Researcher: The target is an ArsR family transcriptional regulator: MGTEAVADLDLALRALADGNRRSILRSIRSDPQPVGAIAEQLGLSQQTTSHHLGVLRKAGLVTGTREGTRHLFAVDTDGLAAVRSYLDGFWPGKLADLKTAIESNEARDHG

The starting minibinder is: SPDEEEKEARARLLTRIGRPLTTLLGIVETLLEIFTAHGDKNTGGLARQADEIREIIALINRILAAQ

The two are predicted to dock like this:
């Protein structure tokens, strides 16, 4: 589990880069939902939505459960927490440094 | 002229930086929304990251608009 979660972080970041996949995660943020409901909320085909859910599942960002003959999809908070931890551990101060570098370049152009 | 070439090169660089920042903002905002919905009270780091990214995007847009 831990080793697989670390190995899947790159896959998770790639999955999150797509705006439709982020919208899917938002639509199921609170409650599990079947593919048809997700597709309707987003204005996507069921086929496209099912494909995106497959990518998210492989990336460890959603889980599937069965309720009778239907599959419900929910966010996987463990996978999302791994991404959060990576961002929190990677970026202390770096965004501020980037802003400062941009500001310094602007000042040279005007000064 | 050298000055115009430098401004054009800077505009291209800032545009290239702006795209991944917009994606990063989307990712951070998505995480913030999900963890908030799950009752996580320790989302201050995500909220701070989102604010910082928004400030940088706004700075880039201001510079590009002044061109």
């Amino acid at each position: 589990m831990g080793t697989e979660a670390v190995a899947d972080l790159d896959l998770a970041l790639r999955a999150l880069a797509d705006g439709n996949r982020r919208s899917i995660l938002r639509s199921i943020r609170s409650d599990p939902q079947p593919v048809g409901a997700i597709a309707e909320q987003l204005g996507l085909s069921q086929q496209t939505t099912s494909h995106h859910l497959g990518v998210l599942r492989k990336a460890g960002l959603v889980t599937g459960t069965r309720e009778g003959t239907r599959h419900l999809f929910a966010v996987d908070t463990d996978g999302l927490a791994a991404v959060r931890s990576y961002l929190d551990g990677f970026w202390p101060g770096k965004l501020a440094d980037l802003k400062t570098a941009i500001e310094s370049n602007e000042a040279r152009d005007h000064g | 002229s050298p000055d115009e070439e430098e401004k054009e090169a800077r505009a291209r660089l800032l545009t290239r930086i702006g795209r991944p920042l917009t994606t990063l903002l989307g990712i951070v905002e998505t995480l913030l929304e999900i963890f908030t919905a799950h009752g996580d009270k320790n989302t201050g780091g995500l909220a701070r990251q989102a604010d910082e990214i928004r400030e940088i995007i706004a700075l880039i847009n201001r510079i590009l608009a002044a061109q």

All structures and binding effects here are inferred by computation, not observed. What do L24K, K41P and Q49I do to the binder?

Modeller: Predicted binding is improved, and this mutant becomes the parent. Gln49 hydrogen-bonds to target Asp88, whereas Ile49 rests against target Leu87, Trp91 and Pro92, a nonpolar patch that plausibly suits it. Lys24 keeps the old leucine's contact with target Trp91, and loop position 41 has no lasting contact either way. No single change can be credited.

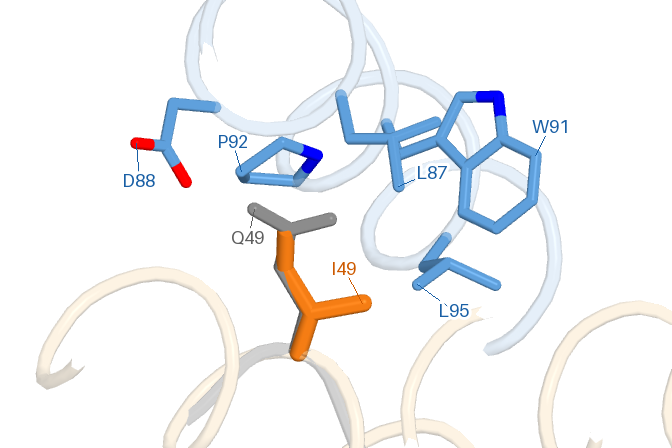
Q49I beside target Leu87, Asp88, Trp91 and Pro92, with the old side chain gray, the new one orange and target residues blue. The close-ups each come from a single predicted structure, whose polar contacts are dashed; the text counts only contacts that most of the models share.

Researcher: What about R10K with E52Q?

Modeller: This mutant is a better predicted binder, and both changes carry forward. Arg10 forms a salt bridge with target Asp109, while Lys10 also pairs with target Glu106. Gln52 retains the contact with target Leu95 and now touches target Pro92, hydrogen-bonding to its backbone. Either gain could contribute.

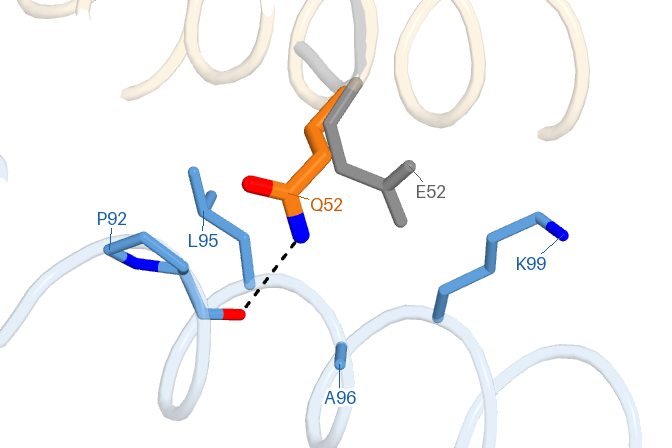
E52Q near target Pro92 and Leu95.

Researcher: And L14S, F35Q and I56F?

Modeller: Predicted affinity is much lower, so the parent stays. Phe35 covers target Leu80, Ala81 and Arg84, but Gln35 reaches only the arginine. Ser14 loses a glancing contact with target Ile102, which Phe56 now reaches, and binder Lys10 loses its salt bridges. Replacing nonpolar packing with polar groups may be part of the cost.

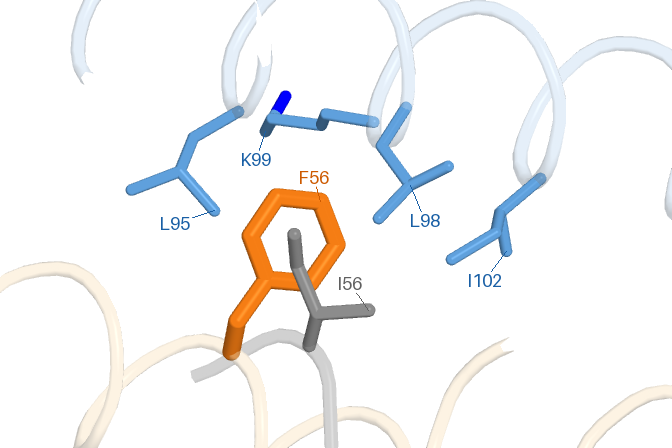
I56F among target Leu95, Leu98, Lys99 and Ile102.

Researcher: How do E8R and T36I fare?

Modeller: The pair is predicted to be very damaging and is dropped. Neither position holds a target contact before or after. Binder Lys10 loses its salt bridges and Ile17 leaves target Leu98, but the contacts do not show why.

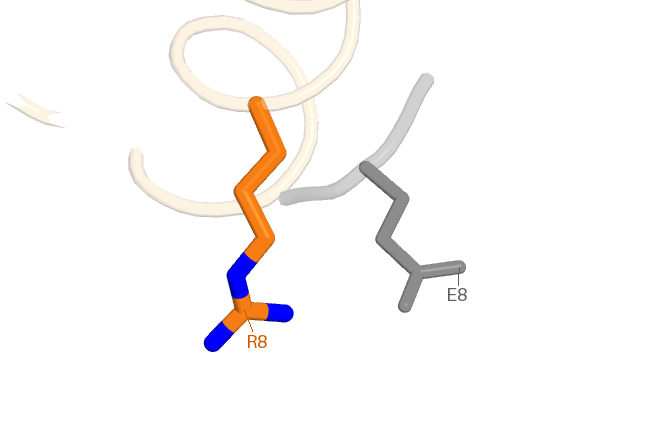
E8R, with the old binder laid onto the new pose and no target residue close enough to draw.

Researcher: What does P20S do?

Modeller: Predicted affinity is higher, making this the new parent. Neither proline nor serine steadily contacts the target, though binder Leu14 now settles against target Ile102. Position 20 lies in the first helix, and proline cannot donate a backbone hydrogen bond, so its removal may let that helix sit better.

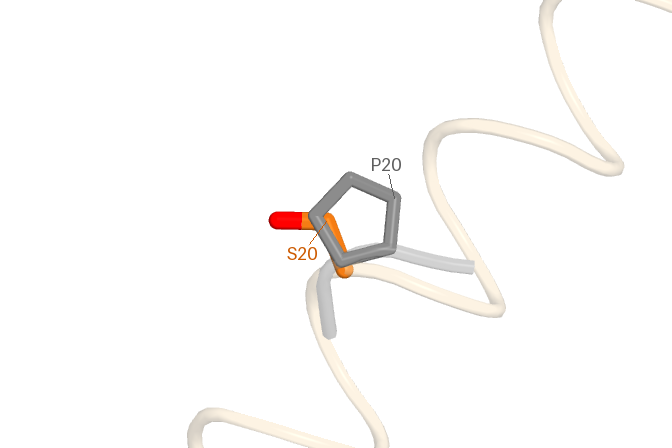
P20S, with no target residue close enough to draw.

Researcher: And L46V, in the second helix?

Modeller: Predicted binding is essentially unchanged, and the parent keeps leucine. Leu46 lies against target Arg84 and Leu87, while the shorter valine only grazes target Arg84 and Asp88. That packing appears to add little.

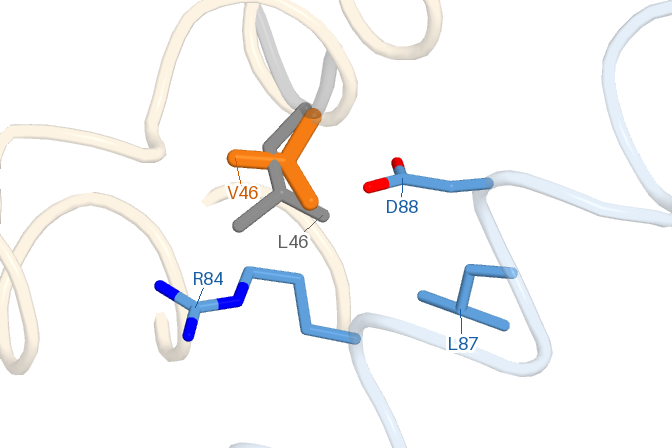
L46V beside target Arg84, Leu87 and Asp88.

Researcher: What happens with K10S?

Modeller: It is predicted to be tolerated, with no gain, so Lys10 stays. Serine gives up the salt bridges to target Glu106 and Asp109, which suggests they are dispensable, perhaps because water competes well for such charges.

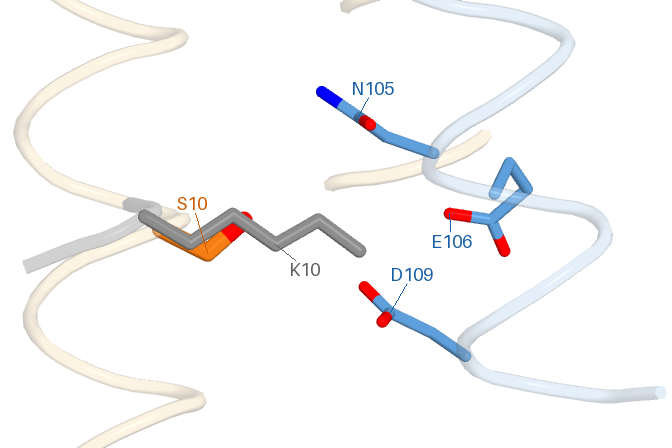
K10S near target Asn105, Glu106 and Asp109.

Researcher: How about L46F?

Modeller: This mutant is a poorer predicted binder and is set aside. Phe46 keeps leucine's contacts and adds target Asp88, but binder Ile49 loses target Leu87 and Trp91, and binder Asn42 no longer nestles against target Arg84. The ring probably crowds its neighbours.

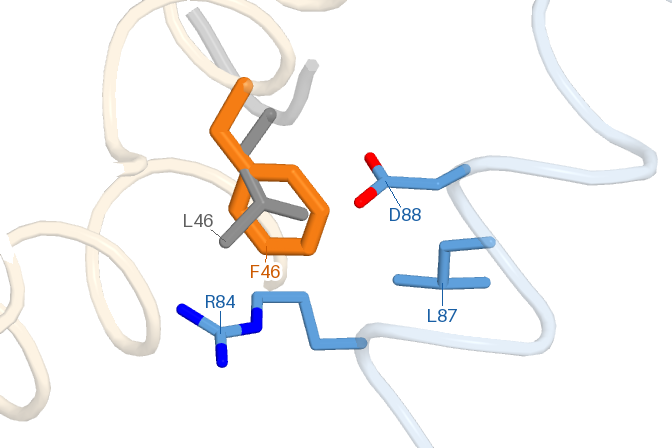
L46F beside target Arg84, Leu87 and Asp88.

Researcher: What of F35W, H38D and L59K?

Modeller: Predicted binding is reduced, and none is kept. His38 hydrogen-bonds to the backbone of target Arg29 and touches target Val75 and Thr77. Asp38 does none of this, and nearby binder Ile34 loses target Leu25 and Val75. Trp35 preserves phenylalanine's contacts and Lys59 adds a salt bridge to target Glu103, so the losses around position 38 are the likeliest cause.

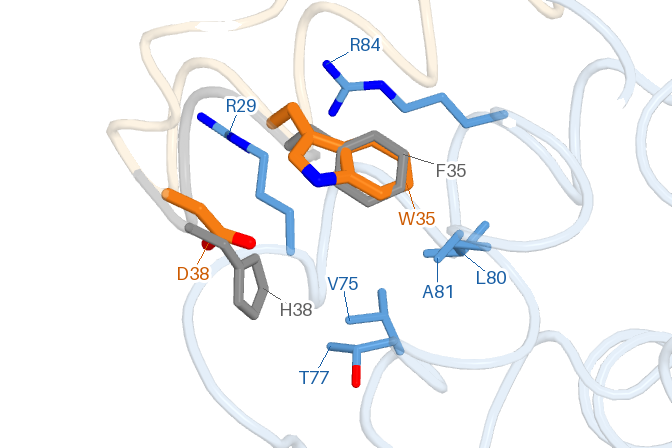
F35W and H38D with target Arg29, Val75, Thr77, Leu80, Ala81 and Arg84.

Researcher: And L21F, I27L and Q52F?

Modeller: Predicted affinity is far lower, leaving the parent in place. There, Leu21 meets target Leu98, Ile27 meets target Leu16, and Gln52 hydrogen-bonds to target Pro92. The mutant cannot be placed reliably on the target, so no new contacts explain the result.

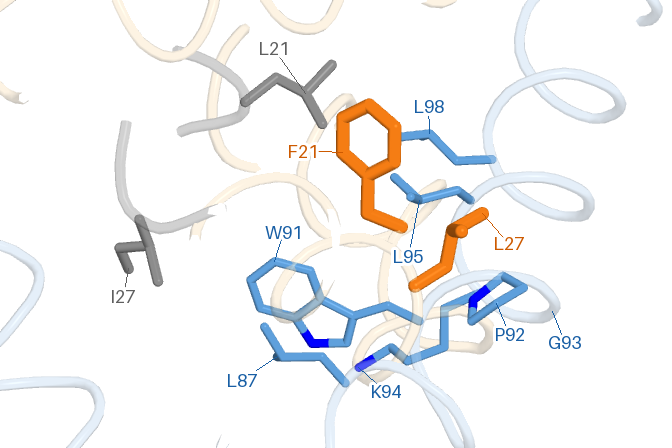
I27L and L21F laid onto the parent's pose, near target Leu87, Trp91, Leu95 and Leu98.

Researcher: What do K10E and T30K give?

Modeller: A much poorer predicted binder, which is discarded. Glu10 replaces salt bridges with a negative charge near target Asp109. Lys30 trades threonine's hydrogen bond to target Arg26 for a positive charge beside that arginine. Repulsion at either site could be responsible.

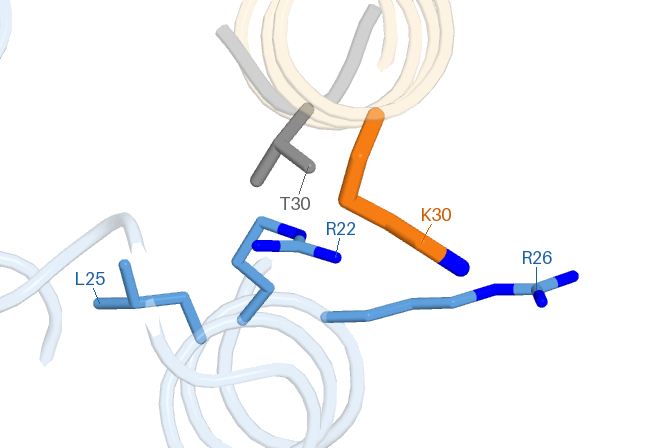
T30K near target Arg22, Leu25 and Arg26.

Researcher: How does I27F with L46V compare?

Modeller: Predicted affinity is lower, so the parent stands. Ile27 touches only target Leu16, while Phe27 also reaches target Leu13, Val83 and Trp91, yet binder Thr23 loses target Ala17. Val46 gives up target Leu87, but that change is tolerated alone, pointing to the ring, which may wedge the first helix outward.

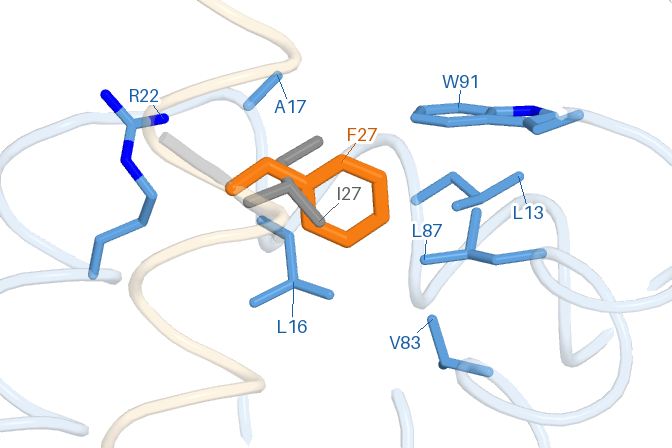
I27F among target Leu13, Leu16, Ala17, Val83 and Trp91.

Researcher: What about T22V, I34V and H38R?

Modeller: Predicted binding is about the same, and they are not adopted. Val34 keeps isoleucine's contacts with target Leu25, Val75 and Leu80 and adds target Arg29. Arg38 reproduces histidine's hydrogen bond and packing, while position 22 stays out of steady contact. The replacements seem to do the same jobs.

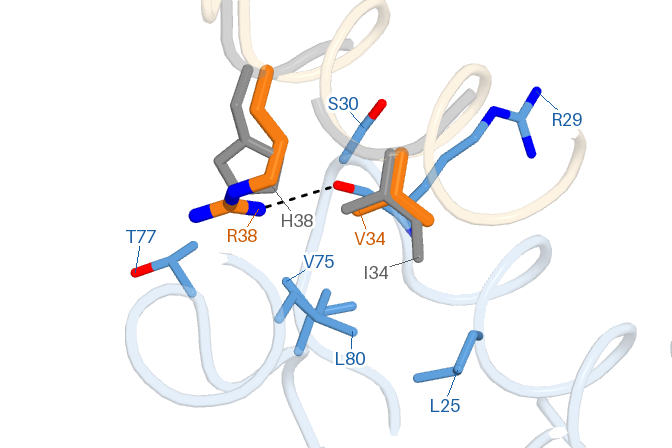
I34V and H38R with target Leu25, Arg29, Val75, Thr77 and Leu80.

Researcher: And L21F, L31F and F35L?

Modeller: Together they are predicted to be highly damaging, and are rejected. Phe21 adds target Leu95, and Phe31 spreads from target Leu80 to Leu16, Val83 and Arg84. However, Leu35 loses target Leu80 and Ala81, and binder Leu14, Ile17 and Ile34 shed contacts too. Redistributing bulk may unseat the first helix.

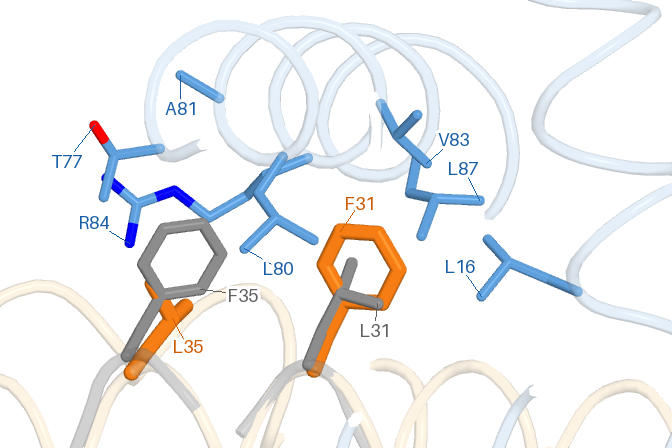
L31F and F35L near target Leu16, Leu80, Ala81, Val83 and Arg84.

Researcher: What follows from I27T, L31K and I56F?

Modeller: Predicted binding is sharply reduced, and the parent remains. No trustworthy arrangement of the complex emerges, so the cause is uncertain. The parent's Ile27 and Leu31 face target Leu16 and Leu80, nonpolar partners that probably suit a hydroxyl or a charge poorly. Extra bulk at position 56 may also matter.

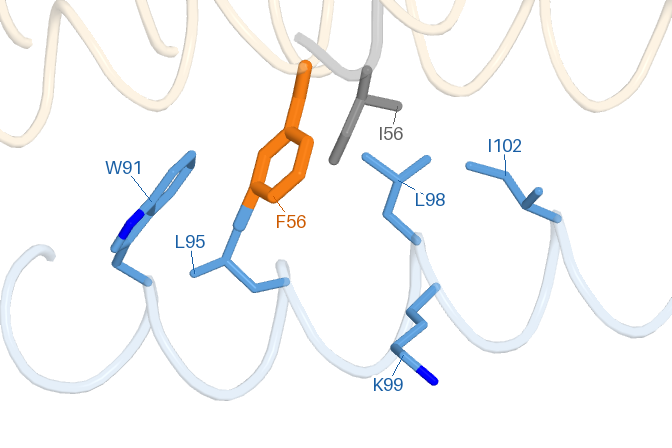
I56F with target Trp91, Leu95, Leu98, Lys99 and Ile102.

Researcher: How about I63L?

Modeller: The change is predicted to be neutral and is not retained. Either side chain, near the end of the second helix, leans on target Glu106, consistent with their similar size and chemistry. Binder Leu14 loses target Ile102 without evident cost.

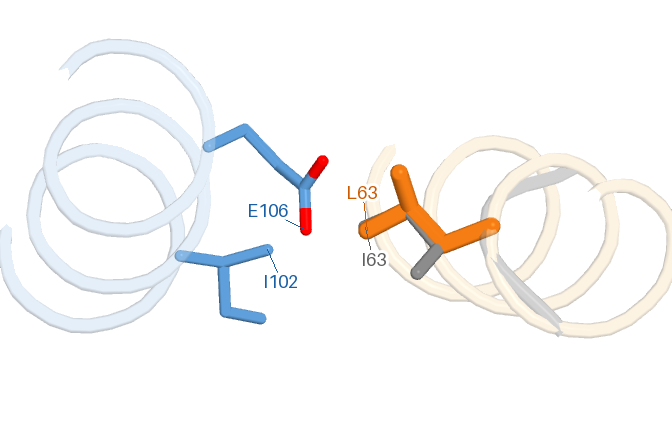
I63L near target Ile102 and Glu106.

Researcher: And T30A?

Modeller: Predicted affinity holds about level, so Thr30 stays. Alanine still touches target Arg22 but cannot hydrogen-bond to target Arg26, suggesting that bond contributes little.

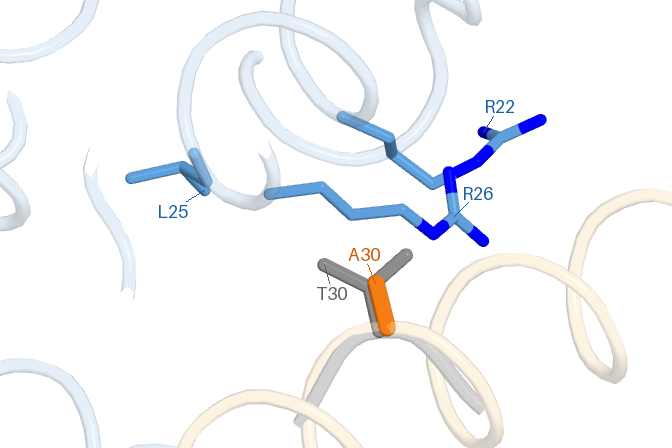
T30A near target Arg22, Leu25 and Arg26.

Researcher: What do I17L, I27L and L46K do?

Modeller: This mutant is a far poorer predicted binder and is dropped. Lys46 loses target Leu87 and brings a positive charge beside target Arg84. Leu17 keeps target Leu98, and Leu27 keeps target Leu16 while adding Leu87, but binder Ile49 loses target Trp91. Repulsion is plausible, though altered shape at position 17 or 27 may contribute.

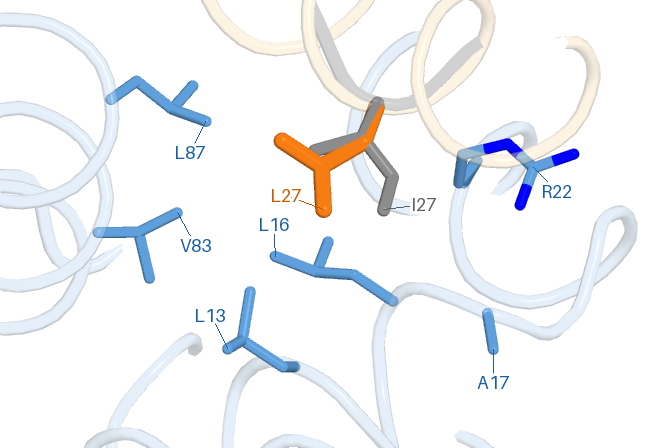
I27L among target Leu13, Leu16, Val83 and Leu87.

Researcher: Which design is best overall?

Modeller: The parent carrying R10K, P20S, L24K, K41P, Q49I and E52Q, a far better predicted binder than the start, with a confidently modelled interface: SPDEEEKEAKARLLTRIGRSLTTKLGIVETLLEIFTAHGDPNTGGLARIADQIREIIALINRILAAQ

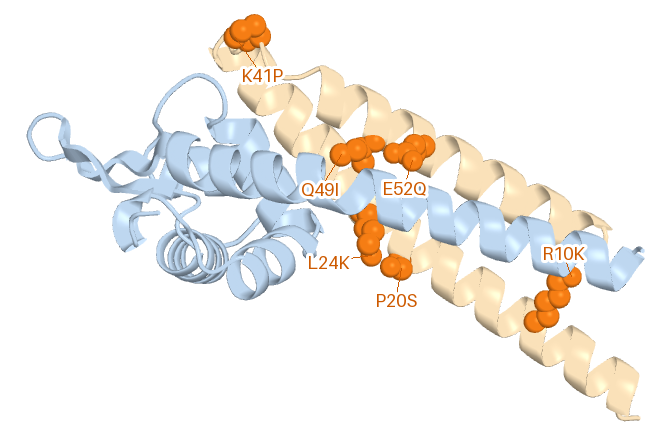
The final complex, with the target pale blue, the binder pale orange and side chains that differ from the start as orange spheres.

Researcher: What does this target want from a binder?

Modeller: The predictions favor two helices with closely fitted nonpolar faces. On the first, binder Ile27 meets target Leu16, while Leu31, Ile34 and aromatic Phe35 gather around target Leu80. On the second, Ile49 covers target Leu87, Trp91 and Pro92. Binder Ile17, Leu21, Ile53, Ile56 and Ile60 line the strip formed by target Leu95, Leu98 and Ile102.

They also favor side chains that hydrogen-bond to the target's backbone, histidine or arginine at binder position 38 and glutamine at 52, although neither site is changed alone. Serine is preferred to proline at 20. Positions 10 and 30 accept small neutral residues, and 46 accepts leucine or valine.

The predictions disfavor phenylalanine at binder position 46 and probably 27, despite its added contacts. Combined changes also caution against extra bulk at 21, 31 and 56, polar residues at 27, 31 and 35, and like charges beside target Arg26, Arg84 or Asp109.